Editing a minibinder against a Bacillus DUF3994 domain-containing protein

The target was a DUF3994 domain-containing protein from Bacillus, possibly a single domain of it.

Target sequence: MKSKKLITLAIPVMLLGGCAMTQGSPKIEESSKAKATEQDKKSTSLKDNEKDIQRIRVLEEDYLQYMLDMEKDLVKRLIFNKDSIKYCQKGSKSREEVLVSIKDYMKVLDKIESIDAPSKYKEDHKEVLKAVSKYRESFEEVEKVFKKTDFSMEADKEVLEKADSKLSEGNRIWIPVFEKLKNESK

Starting binder sequence: SEDEKIKKEYLKQFKKLIKAMKEAGFPDSELDIYASIALDILDKIDFFNAKIVLNFLEDELEEAQQ

All structures and effects on binding described here were computed, and none has been tested by experiment.

The first variant, F48→L, ranked far better than the starting design. In the binder's third helix, F48 had rested against the target's N171, R172 and I175, and leucine kept these same partners. The binder moved somewhat, and its I37 picked up a contact with the target's D83. Since the partners at position 48 did not change, the gain probably came from fit: a smaller, more flexible hydrophobic side chain may have let the binder settle more comfortably than the flat ring had allowed. This variant became the parent.

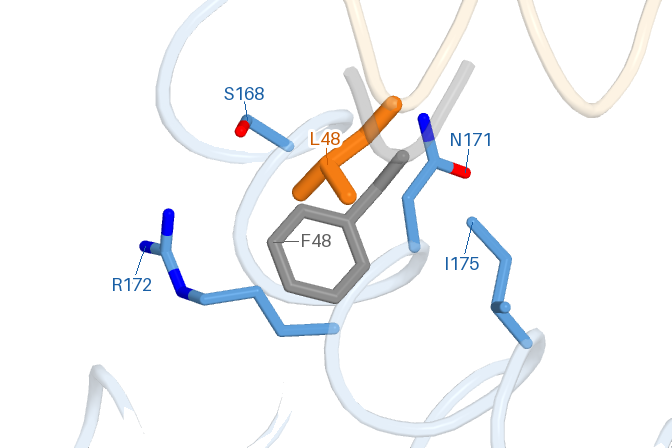
F48→L beside the target's N171, R172 and I175, with the old side chain in gray, the new one in orange and target residues in blue. Dashes in these pictures mark polar contacts in a single prediction; the description keeps to bonds found in a majority of the models.

K51→V was predicted to be neutral. The binder's K51, about a turn further along the third helix, had laid its side chain against the target's I175 and formed a salt bridge with E179. Valine gave up the charge pair but kept I175, and in a shifted pose it also touched the target's I11. Either the salt bridge was worth little, as is common for exposed charge pairs, or the new nonpolar contact offset its loss. The parent kept K51.

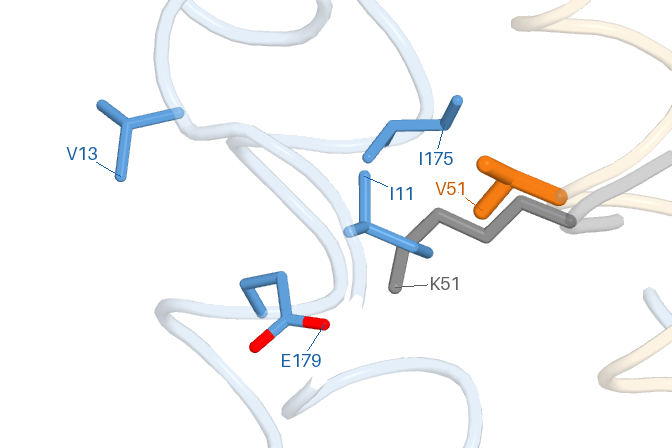
K51→V with the target's I11, I175 and E179.

With L48→I, predicted affinity was far lower. Leucine had fitted against the target's N171, R172 and I175, whereas the isoleucine variant could not be placed reliably on the target, so its contacts could not be read. The two side chains are isomers, which points to shape as the likely cause. Isoleucine branches at the beta carbon, right beside the backbone, where it has less freedom within a helix; leucine and phenylalanine both branch one carbon further out. L48 stayed.

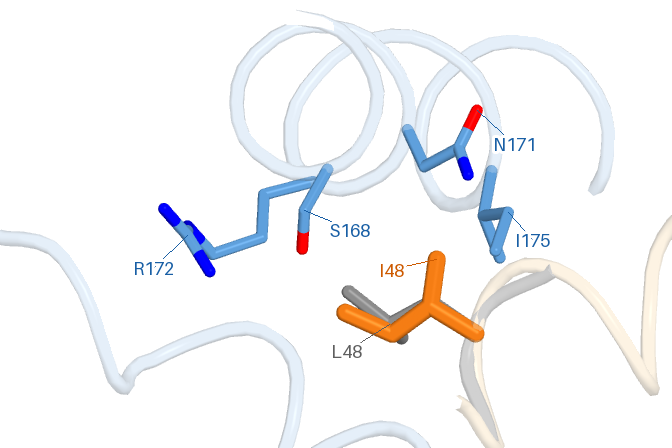
L48→I, with the variant laid onto the parent's pose, near the target's N171, R172 and I175.

D40→E also ranked far worse than the parent. D40, in the binder's second helix, had lain against the target's K86 and formed a salt bridge with it. Glutamate carried the same charge but held no lasting contact with the target. The pose shifted, and a salt bridge gained between the binder's E60 and the target's K72 did not make up the difference. The extra methylene probably put the carboxylate in the wrong place for K86, a reminder that conserving a charge need not conserve an interaction. The edit was dropped.

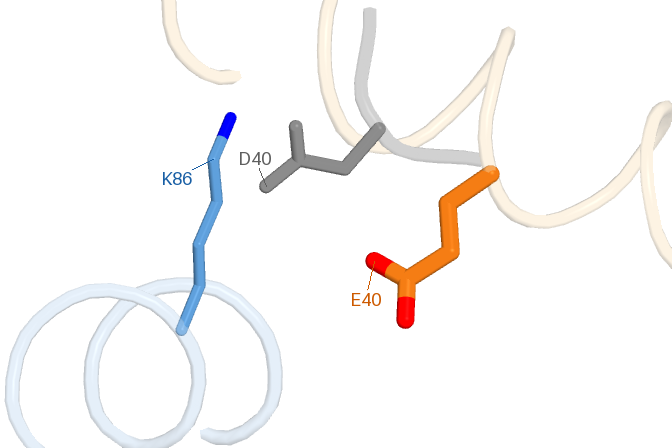
D40→E next to the target's K86.

D59→S was predicted to be beneficial. Toward the end of the binder's third helix, D59 had sat close to the target's E71, bringing like charges together. Serine removed that pairing and, with some movement of the binder, came to rest against the target's K72. Relief of the repulsion is the simplest explanation, although the new contact may have helped too. The edit was carried forward, so the parent now held L48 and S59.

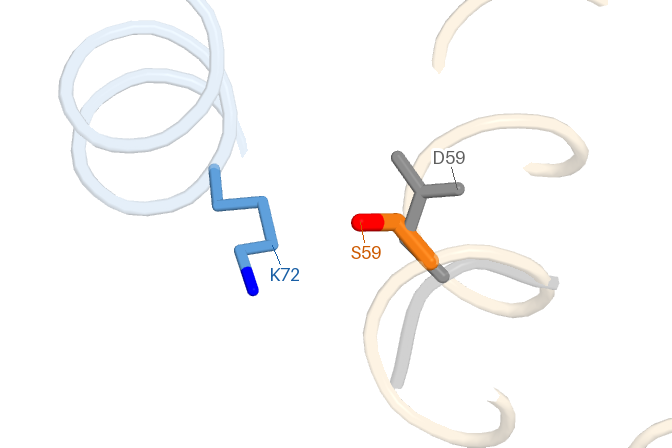
D59→S next to the target's K72.

K51→M gave a poorer predicted binder. Methionine preserved the lysine's contact with the target's I175 but could not form the salt bridge to E179, and the pose shifted. It is tempting to blame the missing charge, yet valine had lost the same salt bridge at no apparent cost. Valine had gained a contact with the target's I11, which methionine lacked, and it had been tried in an earlier parent, so the two results did not settle what the salt bridge was worth. K51 was retained.

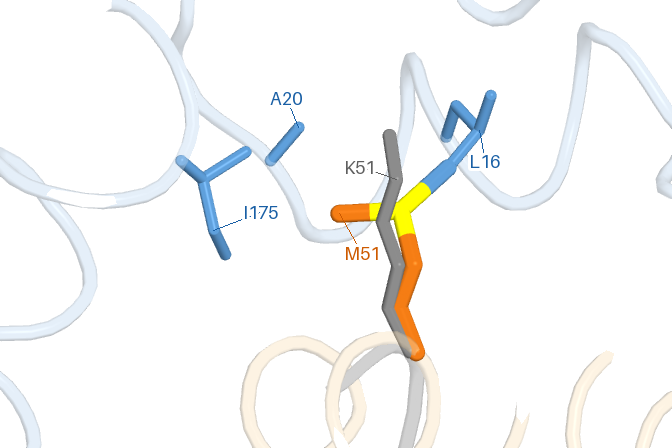
K51→M, with the parent laid onto the new pose, near the target's L16, A20 and I175.

The I52→Q variant ranked far worse. From the binder's third helix, I52 had reached both V75 and I175 of the target, two nonpolar residues far apart in sequence but brought together by the fold. Glutamine touched only I175. Its amide needs hydrogen-bond partners to repay the cost of leaving water, and this greasy patch probably offered none within easy reach. The parent was unchanged.

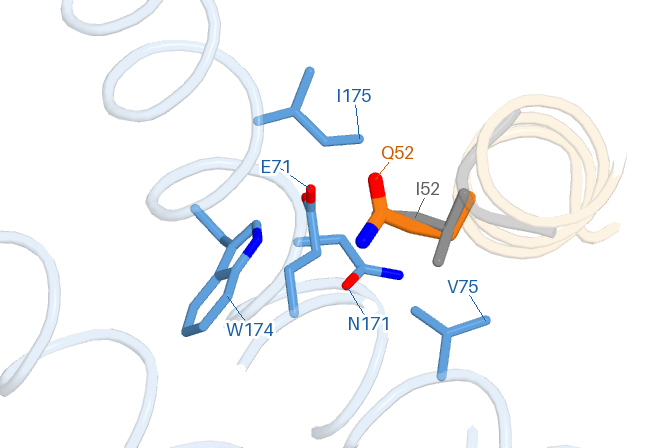
I52→Q among the target's V75, N171, W174 and I175.

E60→F was predicted to be strongly deleterious. In the parent, the binder's E60 only grazed the target's K72, yet with phenylalanine there the complex had no dependable arrangement. So slight a contact did not explain so large a loss. One possibility is that an acid suited the positive surroundings of the target's K72 and K76 even without a tight pairing, while a bulky neutral ring did not. The edit was discarded.

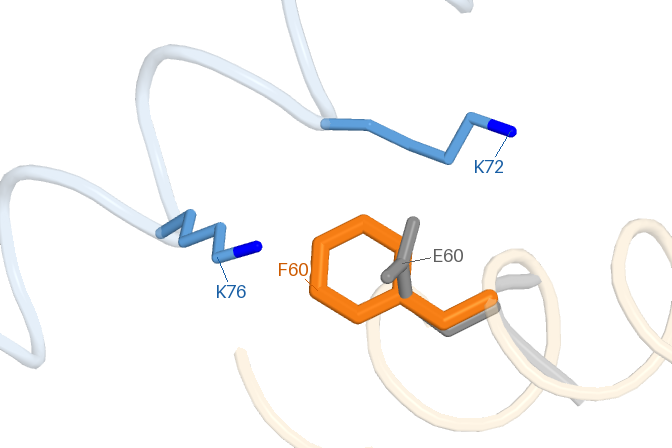
E60→F, with the variant laid onto the parent's pose, near the target's K72 and K76.

S29→W left predicted affinity about the same. Position 29 lay early in the binder's second helix, and neither serine nor tryptophan made a persistent contact with the target from there. Even the largest side chain can be expected to add little when it has nothing to lie against. The parent kept S29.

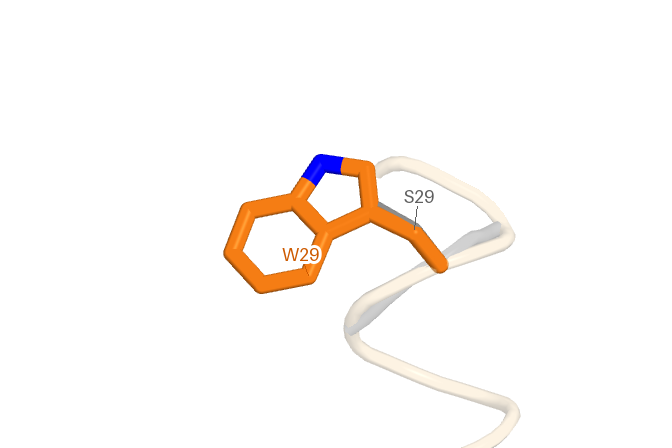
S29→W, with the parent laid onto the new pose and no target residue close enough to be drawn.

Y34→W made a far poorer predicted binder. Y34, in the binder's second helix, had leaned on the target's I79, an aromatic ring against a nonpolar side chain. Tryptophan could offer similar chemistry in principle, but the variant had no trustworthy position on the target. The larger double ring may not have fitted the space that tyrosine occupied, though there were no reliable contacts to check this against. The edit was not kept.

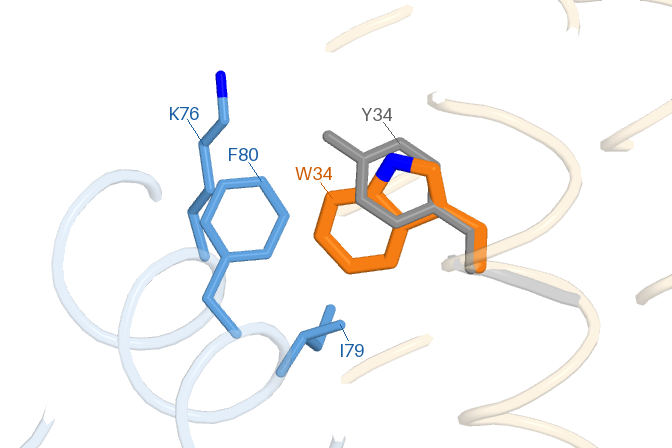
Y34→W, with the variant laid onto the parent's pose, near the target's K76, I79 and F80.

Y34→L ranked far worse as well. Here a smaller, aliphatic side chain replaced the tyrosine that had met the target's I79, and again the binder's placement was uncertain. With both a larger and a smaller hydrophobic residue faring badly, hydrophobicity alone seemed insufficient. The position probably depended on tyrosine's particular shape or its hydroxyl, whether for meeting the target or for supporting the binder's own fold. Y34 remained.

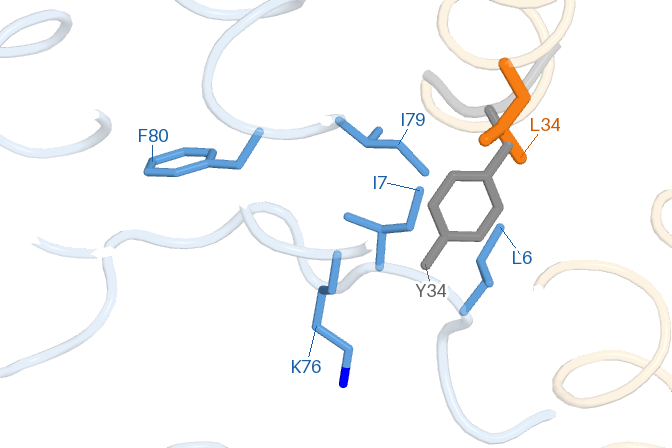
Y34→L with the target's K76, I79 and F80.

For I33→D, predicted affinity was much lower. The binder's I33, in the second helix, had sat against the target's F80 and D83. Aspartate lost F80 and stayed against D83, now placing one negative charge beside another. It did gain a salt bridge with the target's K86 and a hydrogen bond to Y87. However, the pose shifted, the binder's D40 lost its own salt bridge with K86, I37 left the target's D83, and K51 no longer lay against I175. The new polar bonds apparently could not pay for the repulsion and the lost contacts, which shows why an edit has to be judged across the whole interface. The parent kept I33.

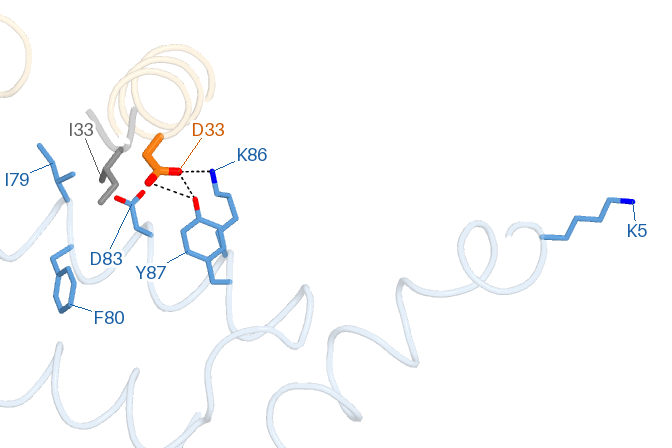
I33→D among the target's F80, D83, K86 and Y87.

L48→V was predicted to be highly deleterious. In the current parent, the binder's L48 contacted the target's N171 and I175. The valine variant adopted a different pose, in which position 48 merely brushed the target's L6. Valine is shorter than leucine and, like isoleucine, beta-branched. Taken together, the residues tried here suggested that the site wanted a side chain that was slim near the backbone and carried moderate hydrophobic bulk further out. Leucine stayed in place.

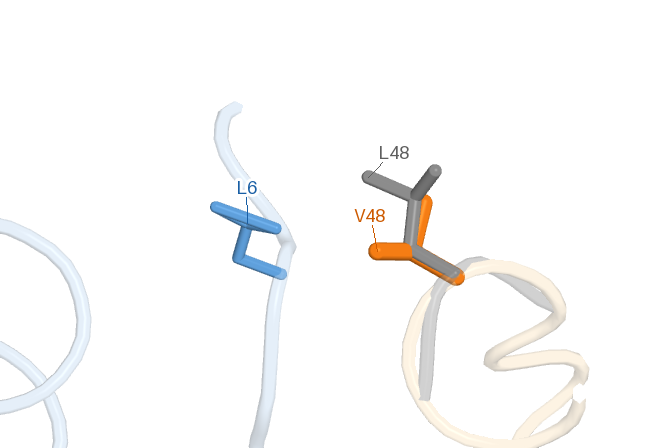
L48→V, with the parent laid onto the new pose, near the target's L6.

I52→L ranked better than the parent. The binder's isoleucine had touched the target's V75 and I175, while leucine touched only I175. The pose shifted, and I41 in the binder's second helix gained a contact with the target's K82. Glutamine had also lost V75, with the opposite outcome, so that loss alone was unlikely to explain its poor showing. What seemed to matter was keeping position 52 nonpolar, and leucine's shape may have allowed a better seating of both helices. L52 joined L48 and S59 in the new parent.

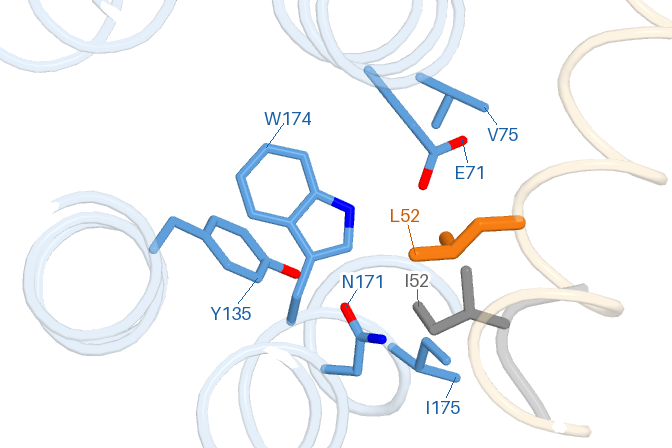
I52→L among the target's V75, N171, W174 and I175.

Predicted affinity was lower with V53→L. In the binder's third helix, V53 had contacted the target's I79, and leucine did the same. The losses appeared elsewhere: as the binder moved, its I41 came away from the target's K82 and its S59 from K72. The longer side chain may have acted as a wedge where valine already filled the space. Leucine's advantage at positions 48 and 52 thus did not extend to this one, and V53 was kept.

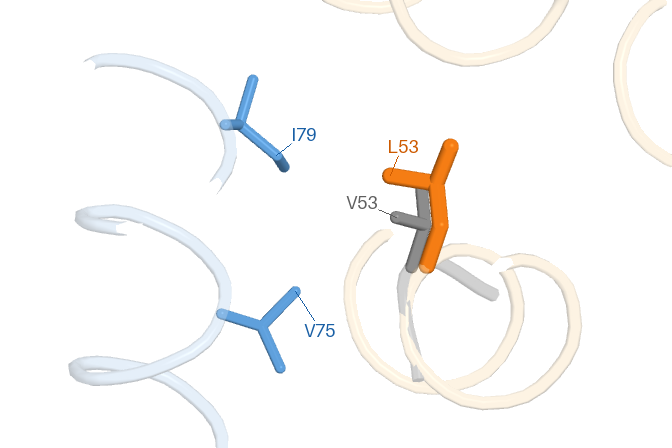
V53→L with the target's V75 and I79.

F56→T ranked far below the parent. F56 had spread from the binder's third helix across the target's K72, V75, K76 and I79, a surface that suits a ring because lysine stems, like valine and isoleucine, are hydrocarbon. With threonine, no convincing bound arrangement emerged. A small, partly polar side chain could hardly cover the same area, so F56 was probably a central anchor. The edit was rejected.

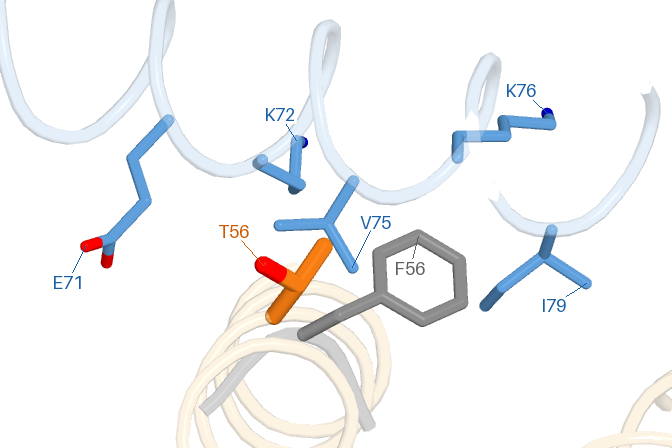
F56→T, with the variant laid onto the parent's pose, near the target's K72, V75, K76 and I79.

I37→S was predicted to be deleterious. The binder's I37 had extended from the second helix to the target's I79, K82 and D83, and serine reached only I79. In the shifted pose, the binder's I41 lost the target's K82 and S59 lost K72, although L48 regained R172. Isoleucine's bulk had probably helped to seat this helix, even though some of its partners were charged at their tips. The parent retained I37.

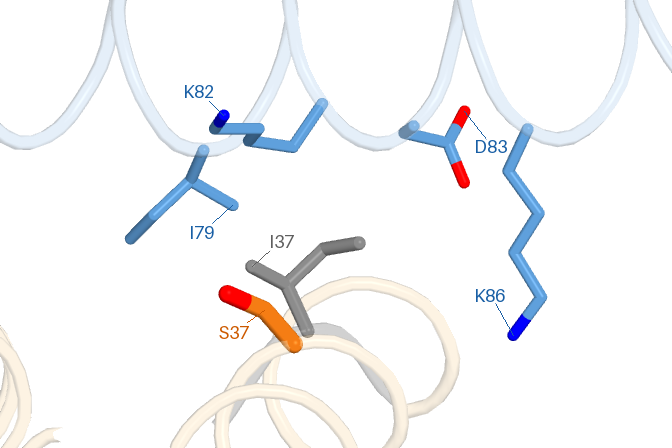
I37→S with the target's I79, K82 and D83.

The D40→T variant was a much poorer predicted binder. The salt bridge from the binder's D40 to the target's K86 disappeared, and threonine found no stable partner on the target. The binder moved, again losing the contacts of its I41 with K82 and its S59 with K72 while its L48 gained R172. Glutamate had kept the charge with a longer reach, and threonine had kept a short reach without the charge. Both ranked far worse, suggesting that the position needed aspartate's combination of the two. D40 stayed.

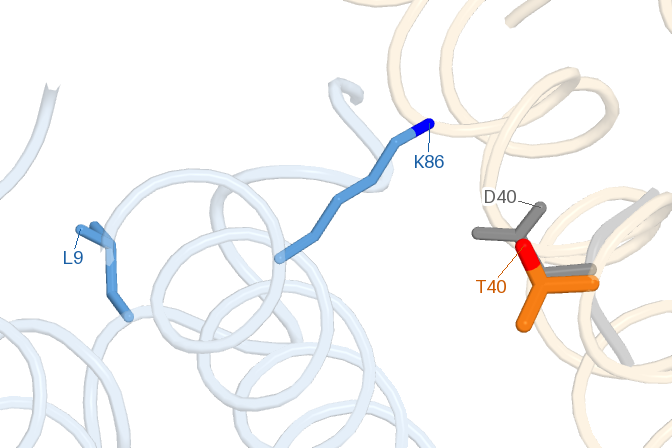
D40→T with the target's L9 and K86.

The best design overall carried F48→L + I52→L + D59→S. It ranked far better than the starting design, and its interface was modeled with confidence.

Final binder sequence: SEDEKIKKEYLKQFKKLIKAMKEAGFPDSELDIYASIALDILDKIDFLNAKLVLNFLESELEEAQQ

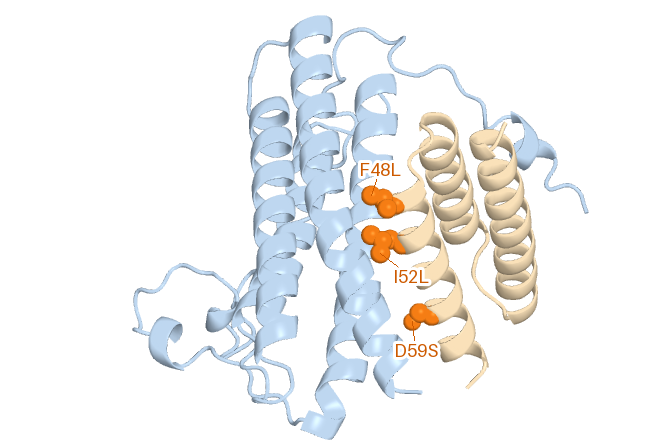
The whole final complex, with the target in pale blue, the binder in pale orange and the side chains that differ from the start as orange spheres.

For this target, the predictions favored a closely fitted hydrophobic center presented by the binder's second and third helices. Around the target's I79, they favored a broad ring at binder position 56, tyrosine at 34, a compact valine at 53 and the bulk of isoleucine at 37, with a nonpolar I33 nearby against the target's F80. Against the target's I175, they favored leucine at both 48 and 52.

At the rim, the predictions favored aspartate at binder position 40 for the target's K86, glutamate at 60 for K72, and a small neutral residue at 59, where an acid had faced E71. Position 51 accepted lysine or valine more readily than methionine, and tryptophan at 29 brought no benefit. The final model also paired the binder's S36 with the target's K86, K44 with D164, N49 with N171 and E63 with K72, but these binder positions were never varied. The predictions argued against beta-branched residues at 48, polar replacements at 33, 37, 52 or 56, extra bulk at 53 or 60, and acids placed beside the target's E71 or D83. Even conservative swaps at 34, 40 and 48 were predicted to be costly, so shape and reach appeared to matter as much as chemical class.